Engineer: The target is a bacterial protein, the putative restriction-modification system control element Bcll.

Its sequence is: MNIVDIFSKNLKKYRLEKKLSQEKLAELCSFNRTYISSLERGIRTPSLKSIEIISEKLEIDVYLLFIK

The starting binder is a nanobody, numbered sequentially along its chain: EVQLVESGGGLVQPGGSLRLSCAASGFPILLARMSWVRQAPGKGLEWVATISALLGRTDYVDSVKGRFTISRDNAKKSLYLQMNSLRAEDTAVYYCAKGFERRGTYQYRGQGTLVTVSS

Co-folded model of the target and the binder:
């Protein structure tokens, strides 16, 4: 499992723990919902800016997105 | 195990300066949101400053803007708070904290270092 797969799984995990839909998370981050969906499916890799925004809106430390 | 140990507090006259340090272990400090919070005698915790994980963006409570600077050094695994133009109202125990505030506190913070600003 590569780092993109780890990120994608953790993104979904922490989004669901916050009880957020993909649409609601995208709205909070000022992203298109399609982008959140593509990140969770592992189709796209996020930029460092996107990773930071996501971690801030999920209220988790960024490194948690990259550990199993 | 996350460990945070603050140091550098002391007695200083108004208008003086101090530099607080926080030794961090058990996590990659560059990849963590880090904050300084303080507690004046008889008061609750007050957020002072934060540095973001990846981009190093900083933010401060209005009362310290222009006087305090948060920074970190990943090689030394340390967080810093440079405090200039200190005032009596800055007297408090200062804590470094990892992560996000929840329920008025932080899960990961040290034991604190006392800063006393007095003539």
């Amino acid at each position: 499992m590569n780092i993109v797969d780890i990120f994608s799984k953790n993104l979904k995990k922490y989004r669901l723990e916050k009880k957020l839909s993909q649409e609601k998370l995208a709205e909070l981050c000022s992203f298109n919902r399609t982008y959140i969906s593509s990140l969770e499916r592992g189709i796209r890799t996020p930029s460092l800016k996107s990773i930071e925004i996501i971690s801030e809106k999920l209220e988790i430390d960024v490194y948690l997105l990259f550990i199993k | 195990e996350v460990q945070l140990v603050e140091s550098g507090g002391g007695l200083v006259q108004p208008g003086g300066s101090l530099r607080l340090s926080c030794a961090a272990s058990g996590f990659p400090i560059l990849l963590a949101r880090m904050s300084w919070v303080r507690q004046a005698p008889g008061k609750g915790l007050e957020w002072v400053a934060t540095i973001s994980a990846l981009l190093g963006r900083t933010d401060y409570v209005d009362s310290v803007k222009g006087r305090f600077t948060i920074s970190r050094d990943n090689a030394k695994k340390s967080l810093y708070l440079q405090m200039n133009s200190l005032r009596a109202e800055d007297t408090a125990v200062y804590y470094c904290a990892k992560g996000f505030e929840r329920r008025g506190t932080y899960q990961y913070r040290g034991q604190g270092t006392l800063v006393t600003v007095s003539s």

What is the site like?

Analyst: It spans helices and a connecting loop. The target offers acidic E52, E56, E59 and D61 alongside hydrophobic L48, I51, I60, V62 and Y63. The structures and binding effects here are all model predictions, not experimental findings.

Engineer: What does R33F do in the binder's CDR1?

Analyst: It is predicted to diminish binding. Arginine forms a salt bridge with target E56, and its backbone hydrogen-bonds to D61. Phenylalanine cannot pair with that charge, but the mutant has no reliable modelled placement, so its contacts are unknown. The starting design remains the template, our best so far.

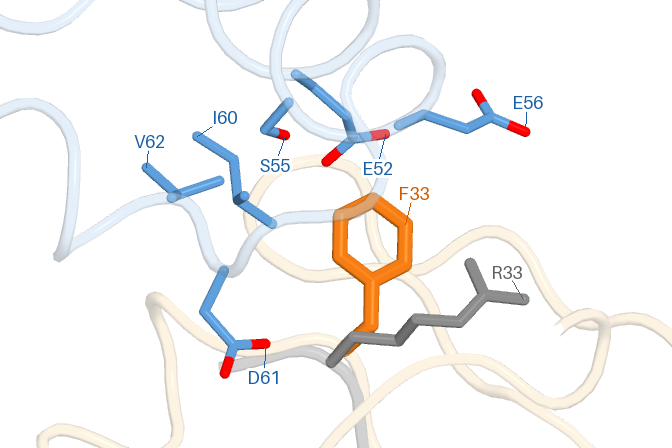
R33F, with the old side chain gray, the new one orange, and target E52, S55, E56, I60, D61 and V62 blue. Here and below, any dashes link polar atoms that lie close in one sampled model; only those that persist from model to model count as bonds in the text.

Engineer: And L54H, in CDR2?

Analyst: That mutant is far inferior by the score. Leucine lies against target L48, I51, E52 and V62. A polar ring probably suits this largely hydrophobic patch poorly, though the mutant's position is too uncertain to confirm that.

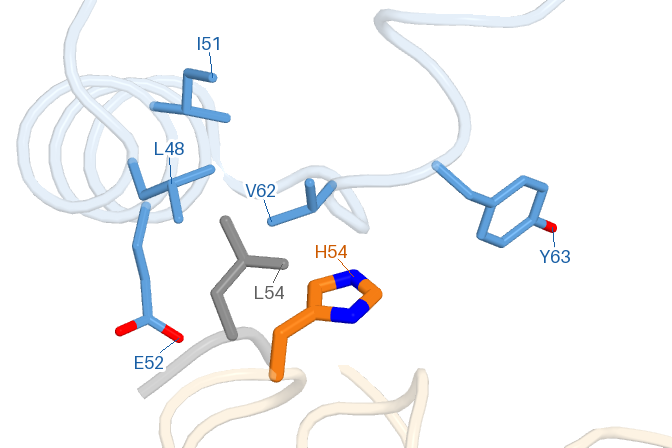
L54H beside target L48, I51, E52, V62 and Y63.

Engineer: What about L54I?

Analyst: Predicted binding is about the same, so the template stays. Isoleucine retains target I51, E52 and V62 but loses L48, while binder L31 slips off V62. Either aliphatic shape seems acceptable.

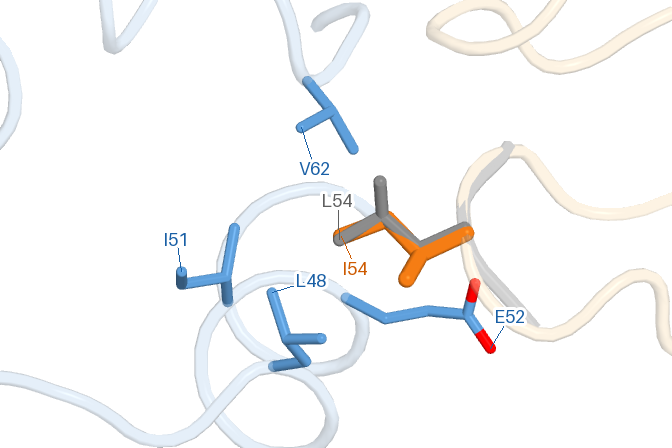
L54I beside target L48, I51, E52 and V62.

Engineer: How does R57H fare, also in CDR2?

Analyst: It is level by the score and is not kept. Both side chains only graze target E52, so the charge probably contributes little. Binder L31 again loses target V62.

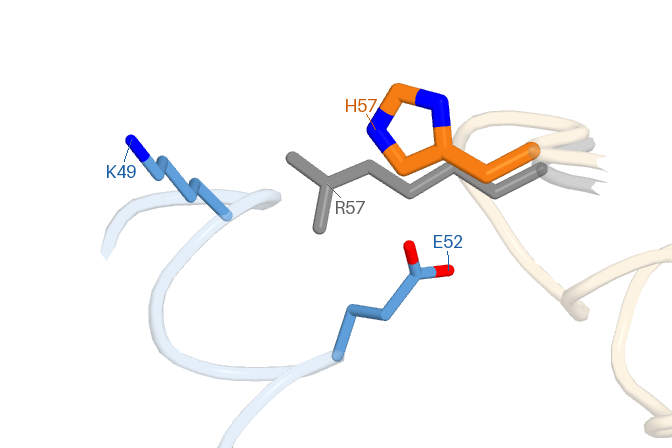
R57H with target K49 and E52.

Engineer: And R102Y, in CDR3?

Analyst: Predicted binding hardly changes, and arginine stays. Its hydrogen bond to the backbone of target E59 appears dispensable, since tyrosine finds no lasting contact. Binder L31 loses target V62 here too.

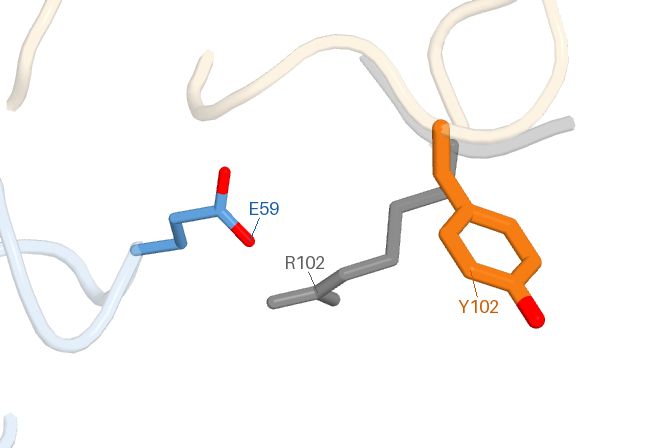
R102Y near target E59.

Engineer: What happens with F100W in the same loop?

Analyst: The replacement is predicted to stabilize the complex, and this mutant becomes the template. Phenylalanine rests on target E56, E59 and I60, and tryptophan extends that to D61. Its broader ring probably covers the surface better, although the backbone of binder R33 loses its hydrogen bond to target D61.

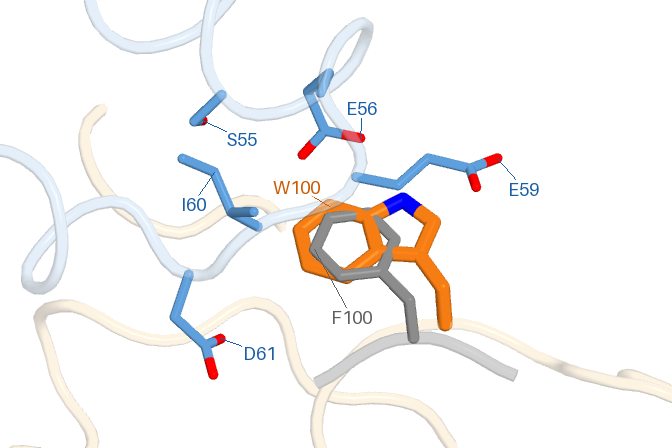
F100W against target S55, E56, E59, I60 and D61.

Engineer: What does P28V do in CDR1?

Analyst: It makes little difference by the score and is set aside. Proline touches target Y63, whereas valine has no consistent partner, and binder A53 loses target V62. Neither contact looks essential.

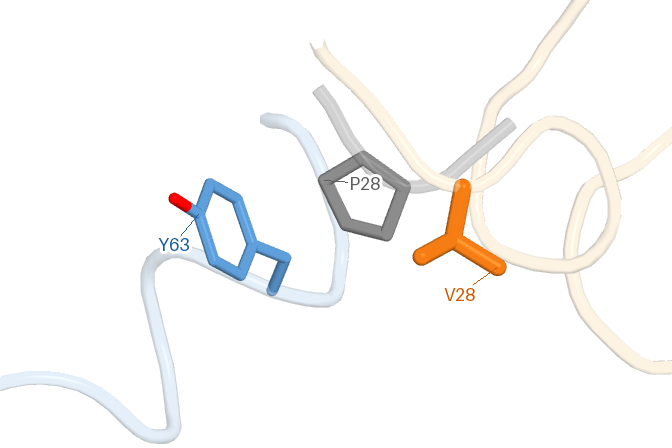
P28V near target Y63.

Engineer: And nearby L30F?

Analyst: Expected binding is essentially unchanged, so leucine remains. Neither residue engages the target steadily, which likely explains the indifference.

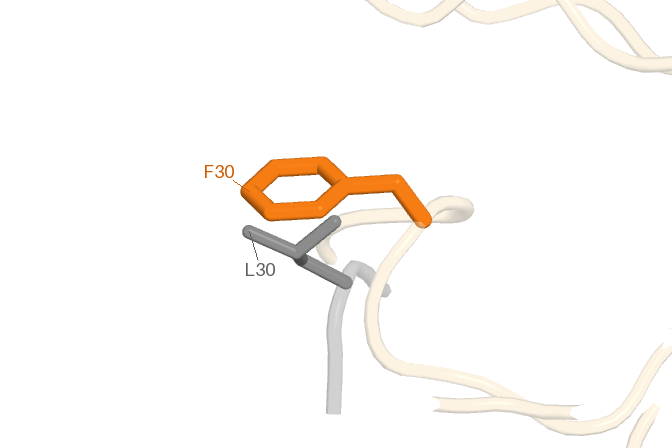
L30F, with no target residue close enough to draw.

Engineer: How about R33A?

Analyst: This mutant is predicted to bind far more weakly. The salt bridge to target E56 disappears, alanine merely brushes D61, and binder W100 loses its contact with D61. Binder L31 gains backbone hydrogen bonds with target V62 and Y63, and binder A32 meets D61, but these apparently cannot replace the charge pair.

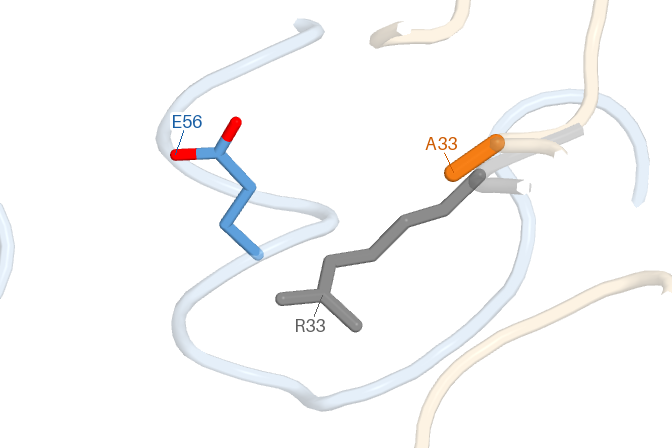
R33A near target E56.

Engineer: And R33H?

Analyst: It is inferior by the score. Histidine only skims target E56, where arginine makes a salt bridge. Being shorter and mostly neutral, it is probably a poor partner for that carboxylate.

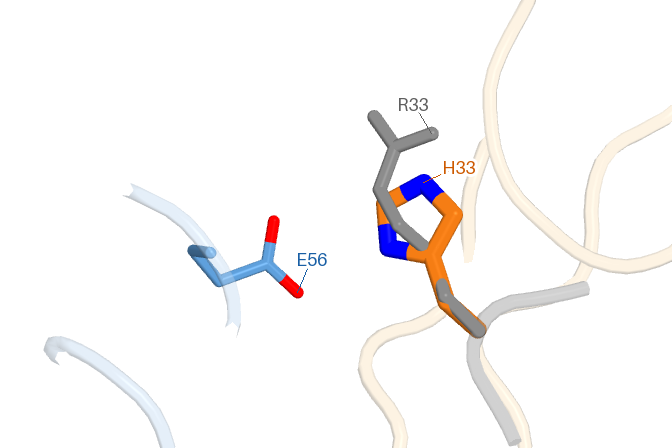
R33H near target E56.

Engineer: What comes of S52R, in CDR2?

Analyst: It is predicted to boost binding greatly, and joins W100 in the template. Serine hydrogen-bonds to target E52, while arginine forms a salt bridge with it and lies along both E52 and E56. A longer reach across this acidic surface may explain the gain.

Other contacts shift too. Binder L31 gains backbone hydrogen bonds with target V62 and Y63, and binder A32 settles against D61. Binder L54 and L55 lose their backbone hydrogen bonds to target E52, and L55 also loses its packing there.

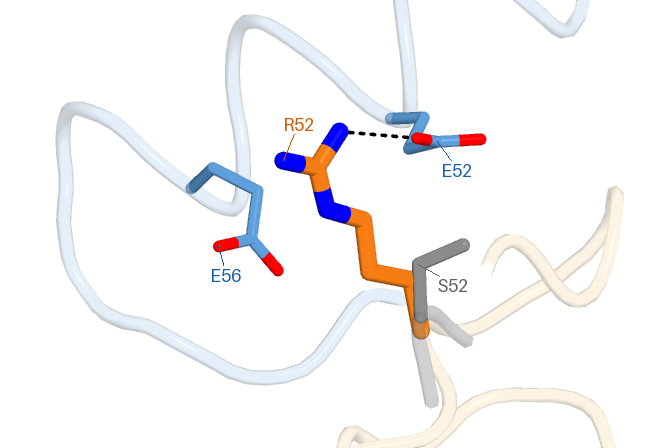
S52R with target E52 and E56.

Engineer: What about L31A, in CDR1?

Analyst: It is predicted to destabilize the complex severely. Leucine nestles against target V62 and Y63 and bonds to both, backbone to backbone. Alanine scarcely reaches V62. Binder F27 and A32 also lose target Y63, and A32 loses D61, suggesting that leucine seats the whole loop. New contacts from binder L55 and R57 to target E52 do not compensate.

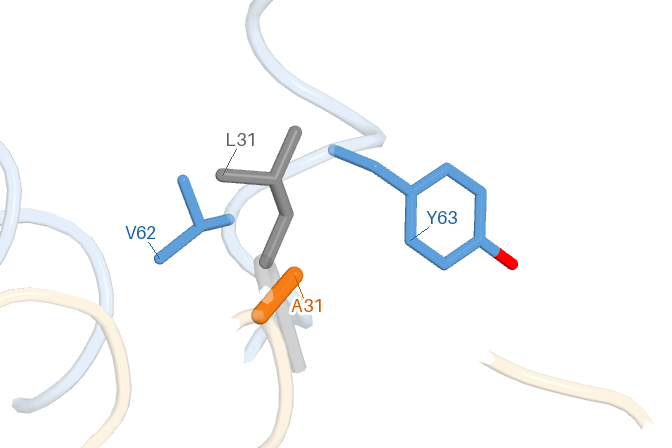
L31A beside target V62 and Y63.

Engineer: How does R33K compare?

Analyst: The two are about even by the score, so arginine stays. Lysine keeps the salt bridge to target E56 and the backbone hydrogen bond to D61, which is present again in this template. Given the results for phenylalanine, alanine and histidine, a long, positive side chain seems to be what counts.

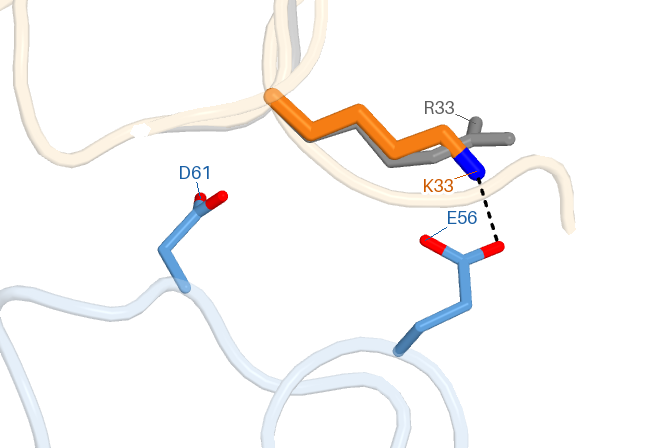
R33K with target E56 and D61.

Engineer: And R52H?

Analyst: Predicted binding holds roughly steady, and the template is unchanged. Histidine gives up the salt bridge to target E52 but still lies against E56 and hydrogen-bonds to it. Binder L55 also gains target L48. Reaching E56 with a polar group may matter more here than a full charge.

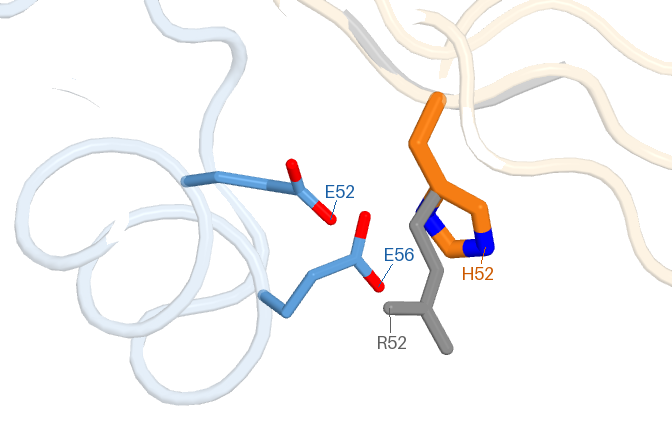
R52H with target E52 and E56.

Engineer: What does W100S do?

Analyst: Predicted binding diminishes sharply. In this template tryptophan covers target S55, E56, E59, I60 and D61, while serine holds none of them. Binder R52 also loses its packing against target E52. Taken with phenylalanine, this suggests that the position rewards a large ring surface.

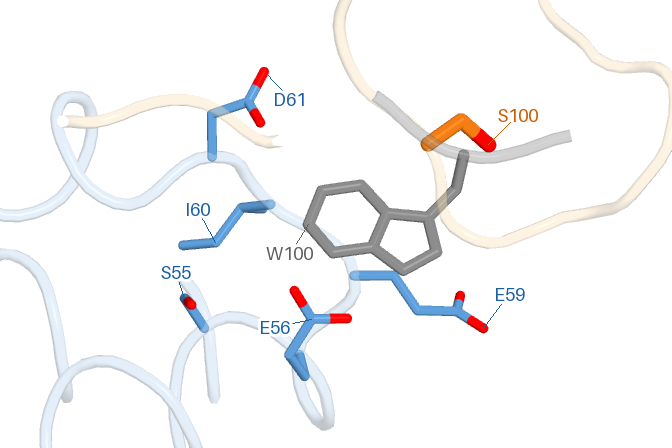
W100S with target S55, E56, E59, I60 and D61.

Engineer: And L55F, in CDR2?

Analyst: The mutant is predicted to bind more tightly and becomes the template. Leucine only grazes target K49 and E52, but phenylalanine presses against both and against L48. Its ring probably covers the leucine and the carbon stems of the charged residues. That seems to outweigh the packing lost between binder R52 and target E52, and between binder L54 and target L48.

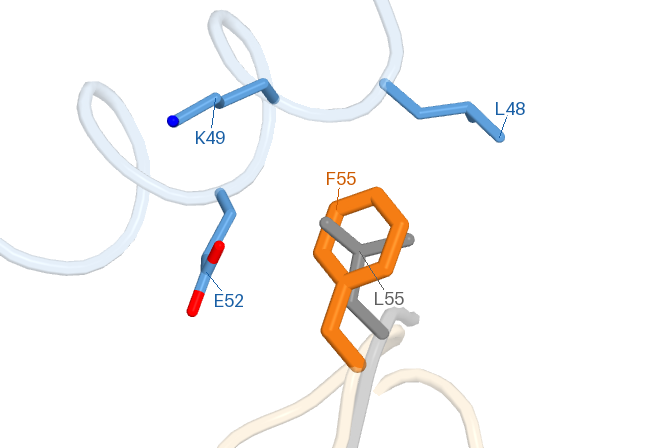
L55F against target L48, K49 and E52.

Engineer: What happens with R52S on that template?

Analyst: It is far inferior by the score. Arginine now lies against target E56 and forms its salt bridge there, whereas serine only hydrogen-bonds to E52. This supports the inference that reaching E56 matters, even with binder F55 present.

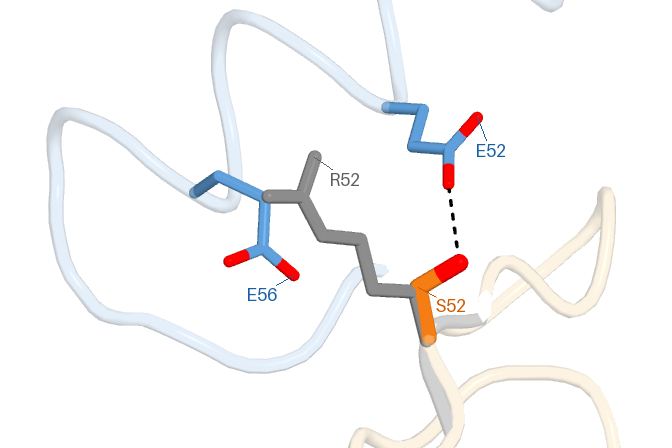
R52S with target E52 and E56.

Engineer: Which design is best overall?

Analyst: The one carrying S52R, L55F and F100W. It is far superior to the start by the score, and its interface is predicted with confidence.

Its sequence is: EVQLVESGGGLVQPGGSLRLSCAASGFPILLARMSWVRQAPGKGLEWVATIRALFGRTDYVDSVKGRFTISRDNAKKSLYLQMNSLRAEDTAVYYCAKGWERRGTYQYRGQGTLVTVSS

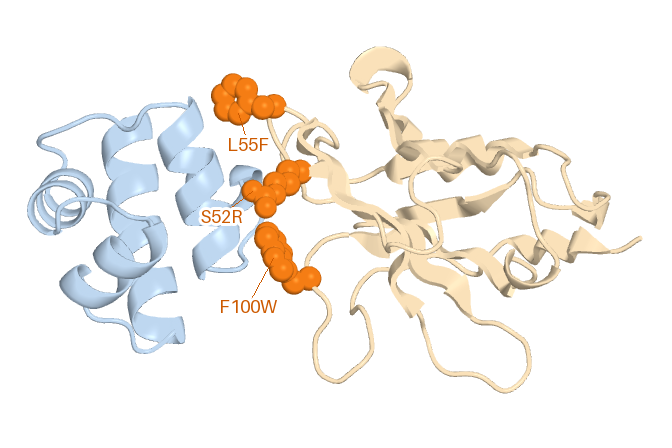
The final complex, with the target pale blue, the binder pale orange, and side chains that differ from the start as orange spheres.

Engineer: So what does this target want from a binder?

Analyst: The predictions favor polar partners for target E56, surrounded by hydrophobic packing. Binder position 33 does best with arginine or lysine, and position 52 with a polar side chain that reaches E56, such as arginine or histidine. They favor tryptophan at 100 across the target's acidic loop, phenylalanine at 55 over target L48, K49 and E52, leucine at 31 against target V62 and Y63, and leucine or isoleucine at 54.

They disfavor neutral residues at 33, histidine at 54, and small side chains at 31, 52 or 100. The replacements tried at 28, 30, 57 and 102 make little predicted difference.